# Cotton Ty3 capsid-like domain: how nanobody substitutions were predicted to change binding

Target, a Ty3 transposon capsid-like domain-containing protein from cotton (*Gossypium*), possibly one domain of it: MYARGIREHFGTDSFIDPMTELVILKQHGSVDQFHDGFLSLLNLLNLPEQHALSIFISNLKTEIGQYLKLFKPQTLVEGYNLARQVKNIVLGQVKKGFTVGSASSSS

Starting binder, a nanobody: QVQLAESGGGLVQPGGSLRLSCSASGGISRFLIMGWYRQAPGKQRELVASIVRTRSGTTNYADSVKGRFTISRDNVEKRVYLEMNNLKPEDTAVYYCNAERGASEYWGQGTQVTVSS

Capsid proteins of Ty3-type elements assemble into the shell that packages the element's RNA. The site on this one mixes chemistries. Its helices supply Glu21, Ile24, Asp36, Gly37, Ser40 and Leu41, while a loop supplies Leu25, Lys26 and His28.

The starting nanobody met it with all three CDRs. In CDR1, Leu32 lay against target Phe15, Leu25, Gly37 and Leu41. In CDR2, Val52 touched Asp36 and Gly37. In CDR3, Arg101 formed a salt bridge with Glu21, and the backbones of Gly102 and Ala103 hydrogen-bonded to the target. Residues are numbered sequentially along each chain.

Everything here is computed, not measured: each effect comes from comparing how a structure prediction model rated the interfaces. Every design is compared with the running best, which changes only when a design improves on it.

## 1. Val52 to Thr with Gly57 to Tyr

With these two CDR2 substitutions, the binder's engagement with the target was predicted to be impaired, so the start remained the running best. Val52 had rested on Asp36 and Gly37; Gly57 had no steady contact. The model gave no reliable placement for either new side chain, so the contacts don't explain the loss, and the pair can't be separated here.

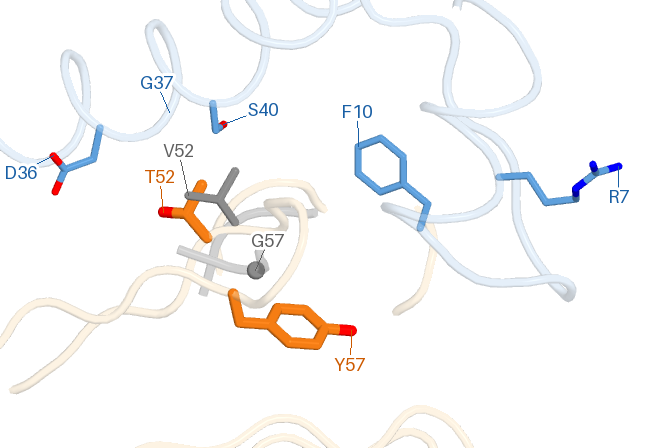
Val52 to Thr and Gly57 to Tyr near target Asp36, Gly37 and Ser40, with the old side chains gray, the new ones orange and the target's residues blue. Only one of the repeated predictions is pictured each time, with dashes for its possible hydrogen bonds; the text counts only contacts that most of the models share.

## 2. Leu32 to Tyr

Introduced into the running best, this CDR1 substitution produced a predicted loss in binding and was set aside. Leu32 had sat among Phe15, Leu25, Gly37 and Leu41, a largely greasy patch. Tyr brings a bulky ring and a polar hydroxyl, and one or both probably suited that patch poorly. Its own pose was not dependable.

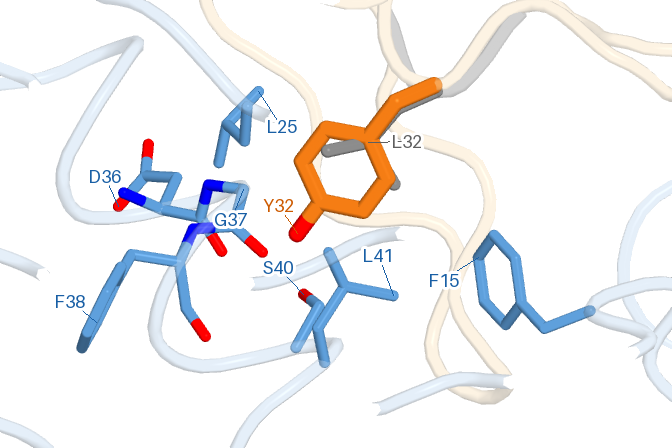
Leu32 to Tyr, laid onto the earlier design's pose, near target Phe15, Leu25, Gly37 and Leu41.

## 3. Gly102 to Val

What this CDR3 substitution did, on the model's reading, was reduce binding, and it was not kept. Gly102 had worked entirely through its backbone, hydrogen-bonding to Lys26 and His28. Val has a bulky side chain where Gly has none, which may have disturbed that close backbone pairing. The new pose was too uncertain to show how.

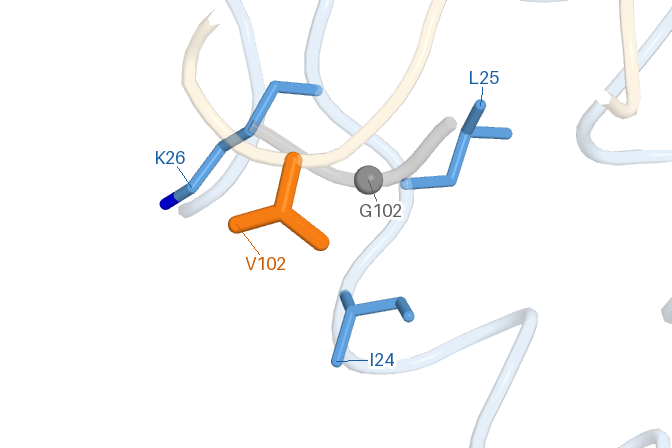
Gly102 to Val, laid onto the earlier design's pose, near target Ile24, Leu25 and Lys26.

## 4. Thr54 to Tyr

On this prediction, the CDR2 substitution made binding stronger, and the design became the running best. Thr54 had touched only Ser40; Tyr54 reached Ser40, Leu41 and Leu44. The likely reason is the larger aromatic surface it offers those leucines. The pose also shifted, bringing Ser50 against Gln33 and Arg53 into a salt bridge with Glu21, so Tyr54's own contacts may not be the whole story.

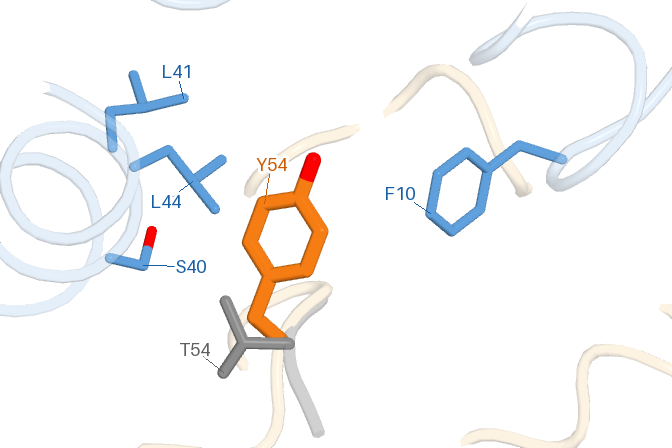
Thr54 to Tyr near target Ser40, Leu41 and Leu44, with the old binder laid onto the new pose.

## 5. Leu32 to Ile

This design was predicted to bind the target about as well as the running best, so it was not carried forward. Ile32 kept Gly37 and Leu41 but lost Leu25. Elsewhere, Val52 exchanged Gly37 for Ser40, and Arg53 lost its salt bridge with Glu21. Ile is as greasy as Leu and similar in size, which probably explains why so little changed overall.

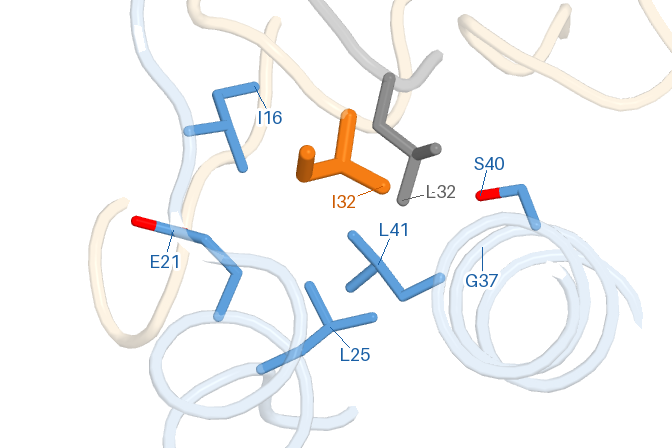
Leu32 to Ile near target Leu25, Gly37 and Leu41.

## 6. Gly27 to Arg

With Arg27 in CDR1, engagement with the target was predicted to be impaired, and the running best stood. Gly27 had made only marginal contact with Asp13. Arg and Asp carry opposite charges, so an attraction was conceivable, but the model settled on no trustworthy pose. The contacts leave the loss unexplained.

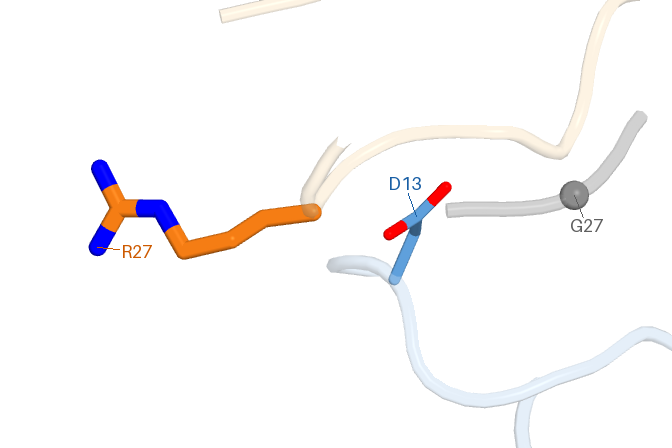
Gly27 to Arg, laid onto the earlier design's pose, near target Asp13.

## 7. Ser50 to Arg

Introduced into the running best, this CDR2 substitution produced a large predicted loss in binding, and it was dropped. Ser50 had rested against Gln33. Arg adds both length and positive charge, and either might have been the trouble; with no dependable pose, the contacts can't say which.

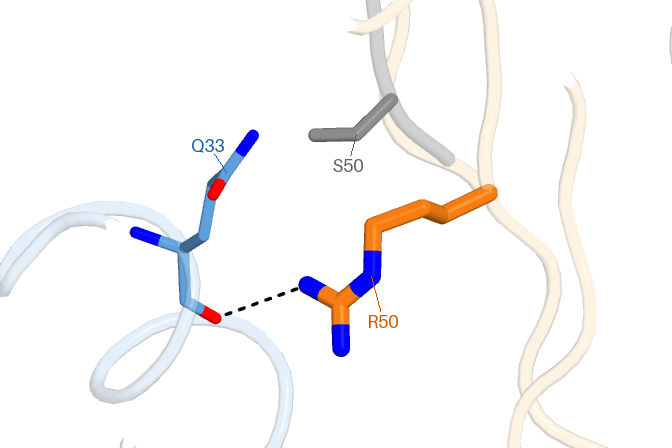
Ser50 to Arg near target Gln33.

## 8. Leu32 to Phe

What this substitution did was reduce predicted binding severely, so Leu32 stayed. It had been touching Leu25, Gly37 and Leu41. Phe is greasy and lacks Tyr's hydroxyl, so polarity alone can't explain why both did poorly here. The bulky ring they share is the likelier problem, though Phe32's pose was also unreliable.

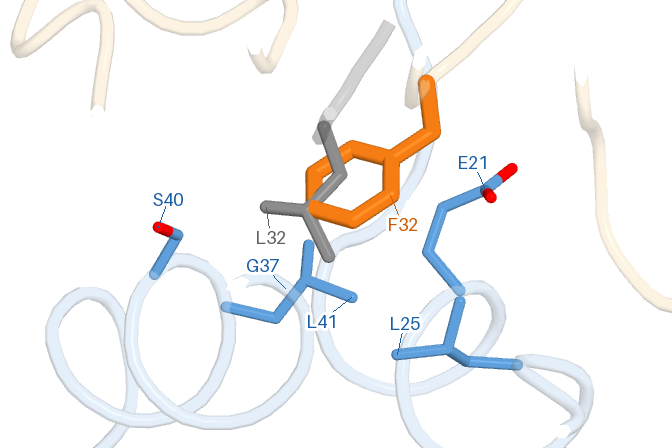
Leu32 to Phe near target Leu25, Gly37 and Leu41.

## 9. Leu32 to Ile with Ser50 to Tyr

On this prediction, the pair made binding stronger, and both substitutions entered the running best. Ile32 again touched Gly37 and Leu41. Tyr50 kept Gln33 and added Asp36, with hydrogen bonds to Asp36 and to the backbone of Asp32. Ile33 and Glu100 also gained contacts with Gln33, while Arg53 lost its salt bridge with Glu21.

Leu32 to Ile alone had changed little against this same running best, so the gain probably depended on Tyr50, whose ring and hydroxyl can both pack and hydrogen-bond.

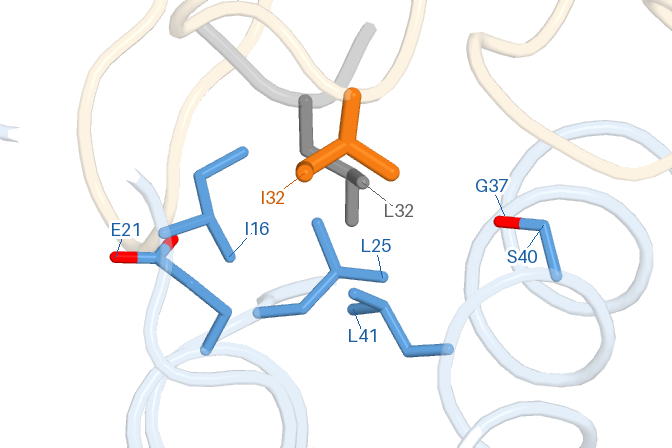
Leu32 to Ile, from the design that also carries Ser50 to Tyr, near target Leu25, Gly37 and Leu41.

## 10. Arg101 to Asn with Gly102 to Gln

This CDR3 design was predicted to bind far less avidly than the running best, and neither substitution was kept. Arg101 had held a salt bridge with Glu21, which neutral Asn cannot form. Gly102 had supplied backbone hydrogen bonds to Lys26 and His28. Neither new residue was placed reliably, and the damage can't be divided between them.

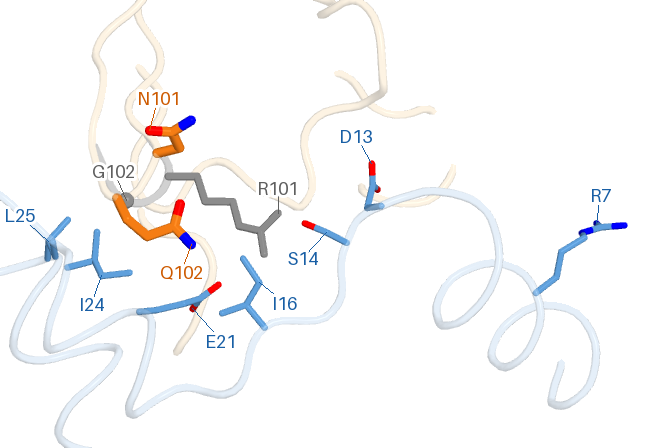
Arg101 to Asn and Gly102 to Gln near target Glu21, Ile24 and Leu25.

## 11. Ile32 to His with Val52 to His

With His at both positions, engagement with the target was predicted to be severely impaired, and the running best was unchanged. Ile32 had touched Gly37 and Leu41; Val52 had touched Asp36 and Ser40. Replacing two greasy side chains with polar rings probably cost favorable packing, but neither His had a dependable pose and their shares are unknown.

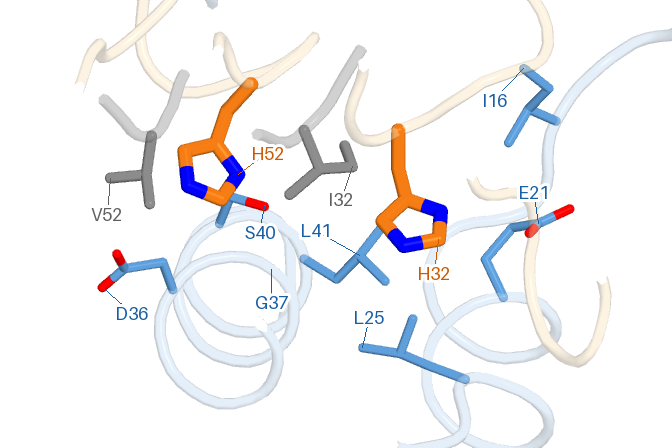
Ile32 to His and Val52 to His near target Asp36, Gly37, Ser40 and Leu41.

## 12. Ile32 to Phe with Ser104 to Gly

Introduced into the running best, this pair produced a large predicted loss in binding and went no further. Phe32 kept Leu41 but lost Gly37. Residue 104, in CDR3, made only marginal contact with His28 before and after. Tyr50 also lost its hydrogen bond to the backbone of Asp32, and Val52 its contact with Ser40. A poorly fitting ring at 32 is a plausible cause, though the pair was not separated.

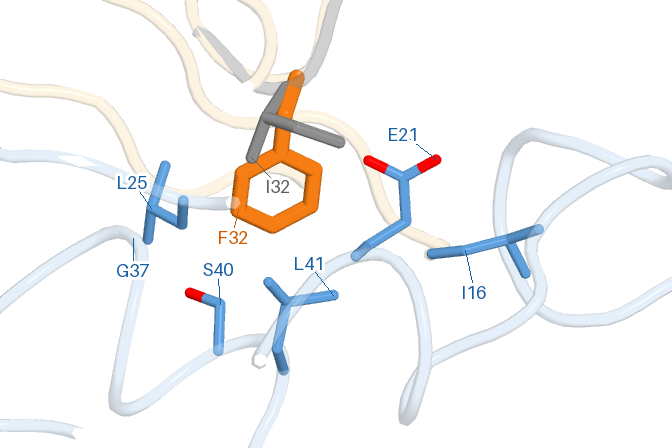
Ile32 to Phe near target Leu25, Gly37 and Leu41, with the old binder laid onto the new pose.

## 13. Glu100 to Gln

What this CDR3 substitution did was boost predicted binding, and Gln100 joined the running best. It kept both the packing on His28 and the hydrogen bond to Gln33. Ile32 regained Leu25, while Tyr50 lost its bond to the backbone of Asp32. These contacts hardly account for the gain. Removing a negative charge from a site that contains Asp32 and Asp36 may have eased repulsion.

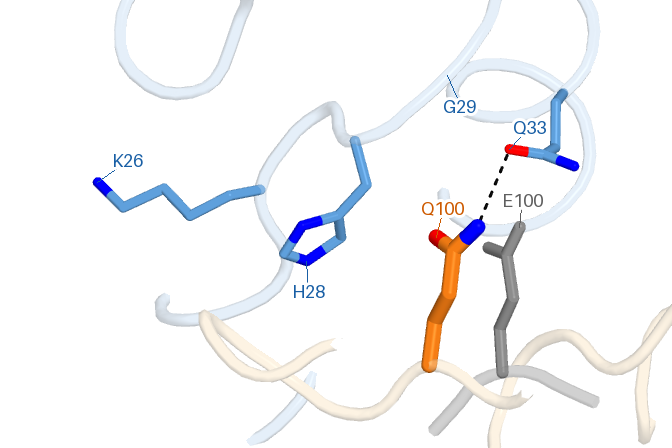
Glu100 to Gln near target His28 and Gln33.

## 14. Arg101 to Phe

On this prediction, the substitution made binding weaker, so Arg101 stayed. Phe101 gave up the salt bridge with Glu21 and packed on Ile16 and Ile24 instead. Arg53 and Tyr54 both picked up bonds to Glu21, while Arg55 lost Asn43. The new greasy contacts apparently did not repay the loss of Arg101's charge.

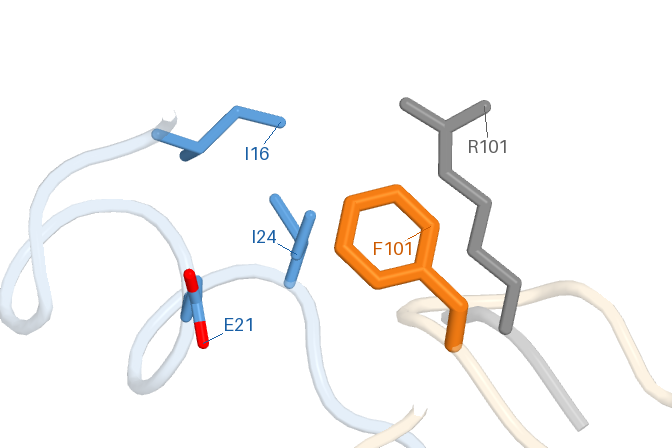
Arg101 to Phe near target Ile16, Glu21 and Ile24.

## 15. Gly26 to Arg with Val52 to Thr

This design was predicted to bind about as well as the running best, which was therefore retained. Residue 26, in CDR1, had no steady contact before or after. Thr52 kept Asp36 but lost Ser40. Tyr50 regained its bond to the backbone of Asp32, Thr58 touched Asp36, and Arg55 lost Asn43; these gains and losses may roughly cancel. Thr52 being tolerated here casts more suspicion on Tyr57 in the first design, though the background had changed.

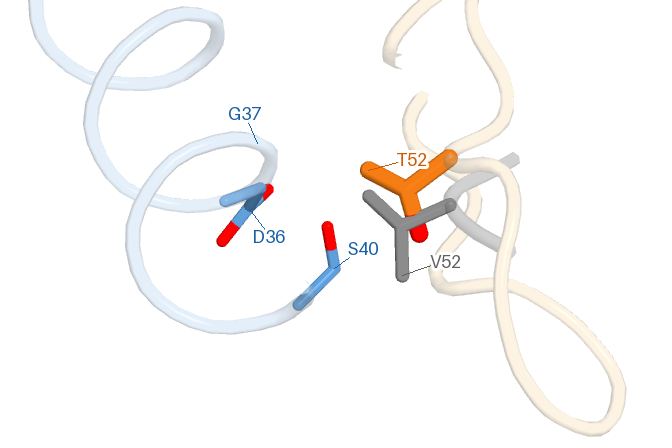
Val52 to Thr near target Asp36, Gly37 and Ser40.

## 16. Ile28 to Val with Gly102 to Phe

With this pair, engagement with the target was predicted to be severely impaired, and the running best held. Residue 28, in CDR1, had no steady contact either way. Phe102 packed on Thr20, Glu21 and Ile24, but its backbone now bonded to Glu21 rather than Lys26 and His28. Arg101's salt bridge and Ala103's backbone bond to Ile24 also disappeared. The bulky side chain at 102 probably upset this network.

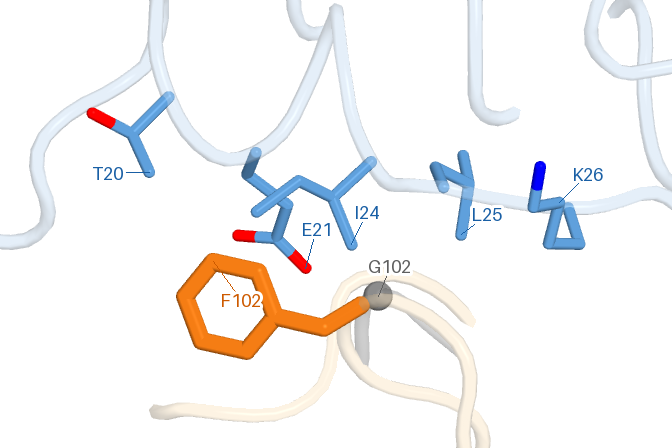
Gly102 to Phe near target Thr20, Glu21, Ile24 and Lys26.

## The best design and what this target wants

The overall best was the design from trial 13, carrying Leu32 to Ile, Ser50 to Tyr, Thr54 to Tyr and Glu100 to Gln. It was predicted to bind far better than the start, with moderate confidence in its interface.

Final binder: QVQLAESGGGLVQPGGSLRLSCSASGGISRFIIMGWYRQAPGKQRELVAYIVRYRSGTTNYADSVKGRFTISRDNVEKRVYLEMNNLKPEDTAVYYCNAQRGASEYWGQGTQVTVSS

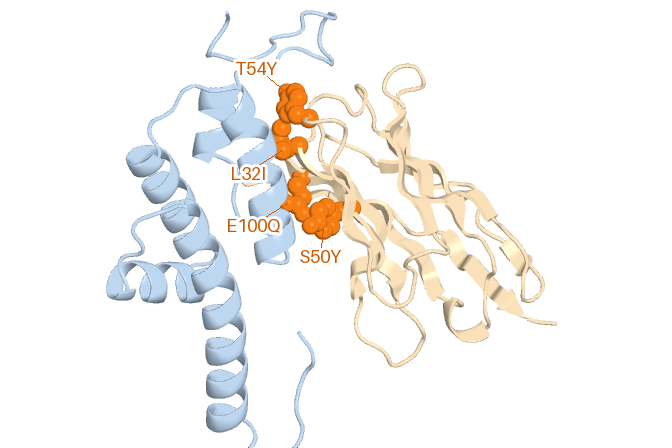
The whole final complex, with the target pale blue, the binder pale orange and the side chains that differ from the start as orange spheres.

The predictions favor a compact, greasy side chain at binder position 32, against target Leu25, Gly37 and Leu41. Leu and Ile were interchangeable, and every design with a ring there fared worse. They favor Tyr at 54, beside Ser40, Leu41 and Leu44, and probably Tyr at 50, where it can pack on Gln33 and hydrogen-bond to Asp36; Arg at 50 was strongly disfavored.

In CDR3, neutral Gln at 100 was preferred to Glu. Arg at 101 is worth keeping for its salt bridge with Glu21. Gly at 102 looks best left alone: Val was predicted to weaken binding, and Gln and Phe appeared only in pairs that did much worse. Position 52 seems to accept Val or Thr, while His there was tried only alongside His32. Arg at 27 is best avoided, though the contacts don't show why.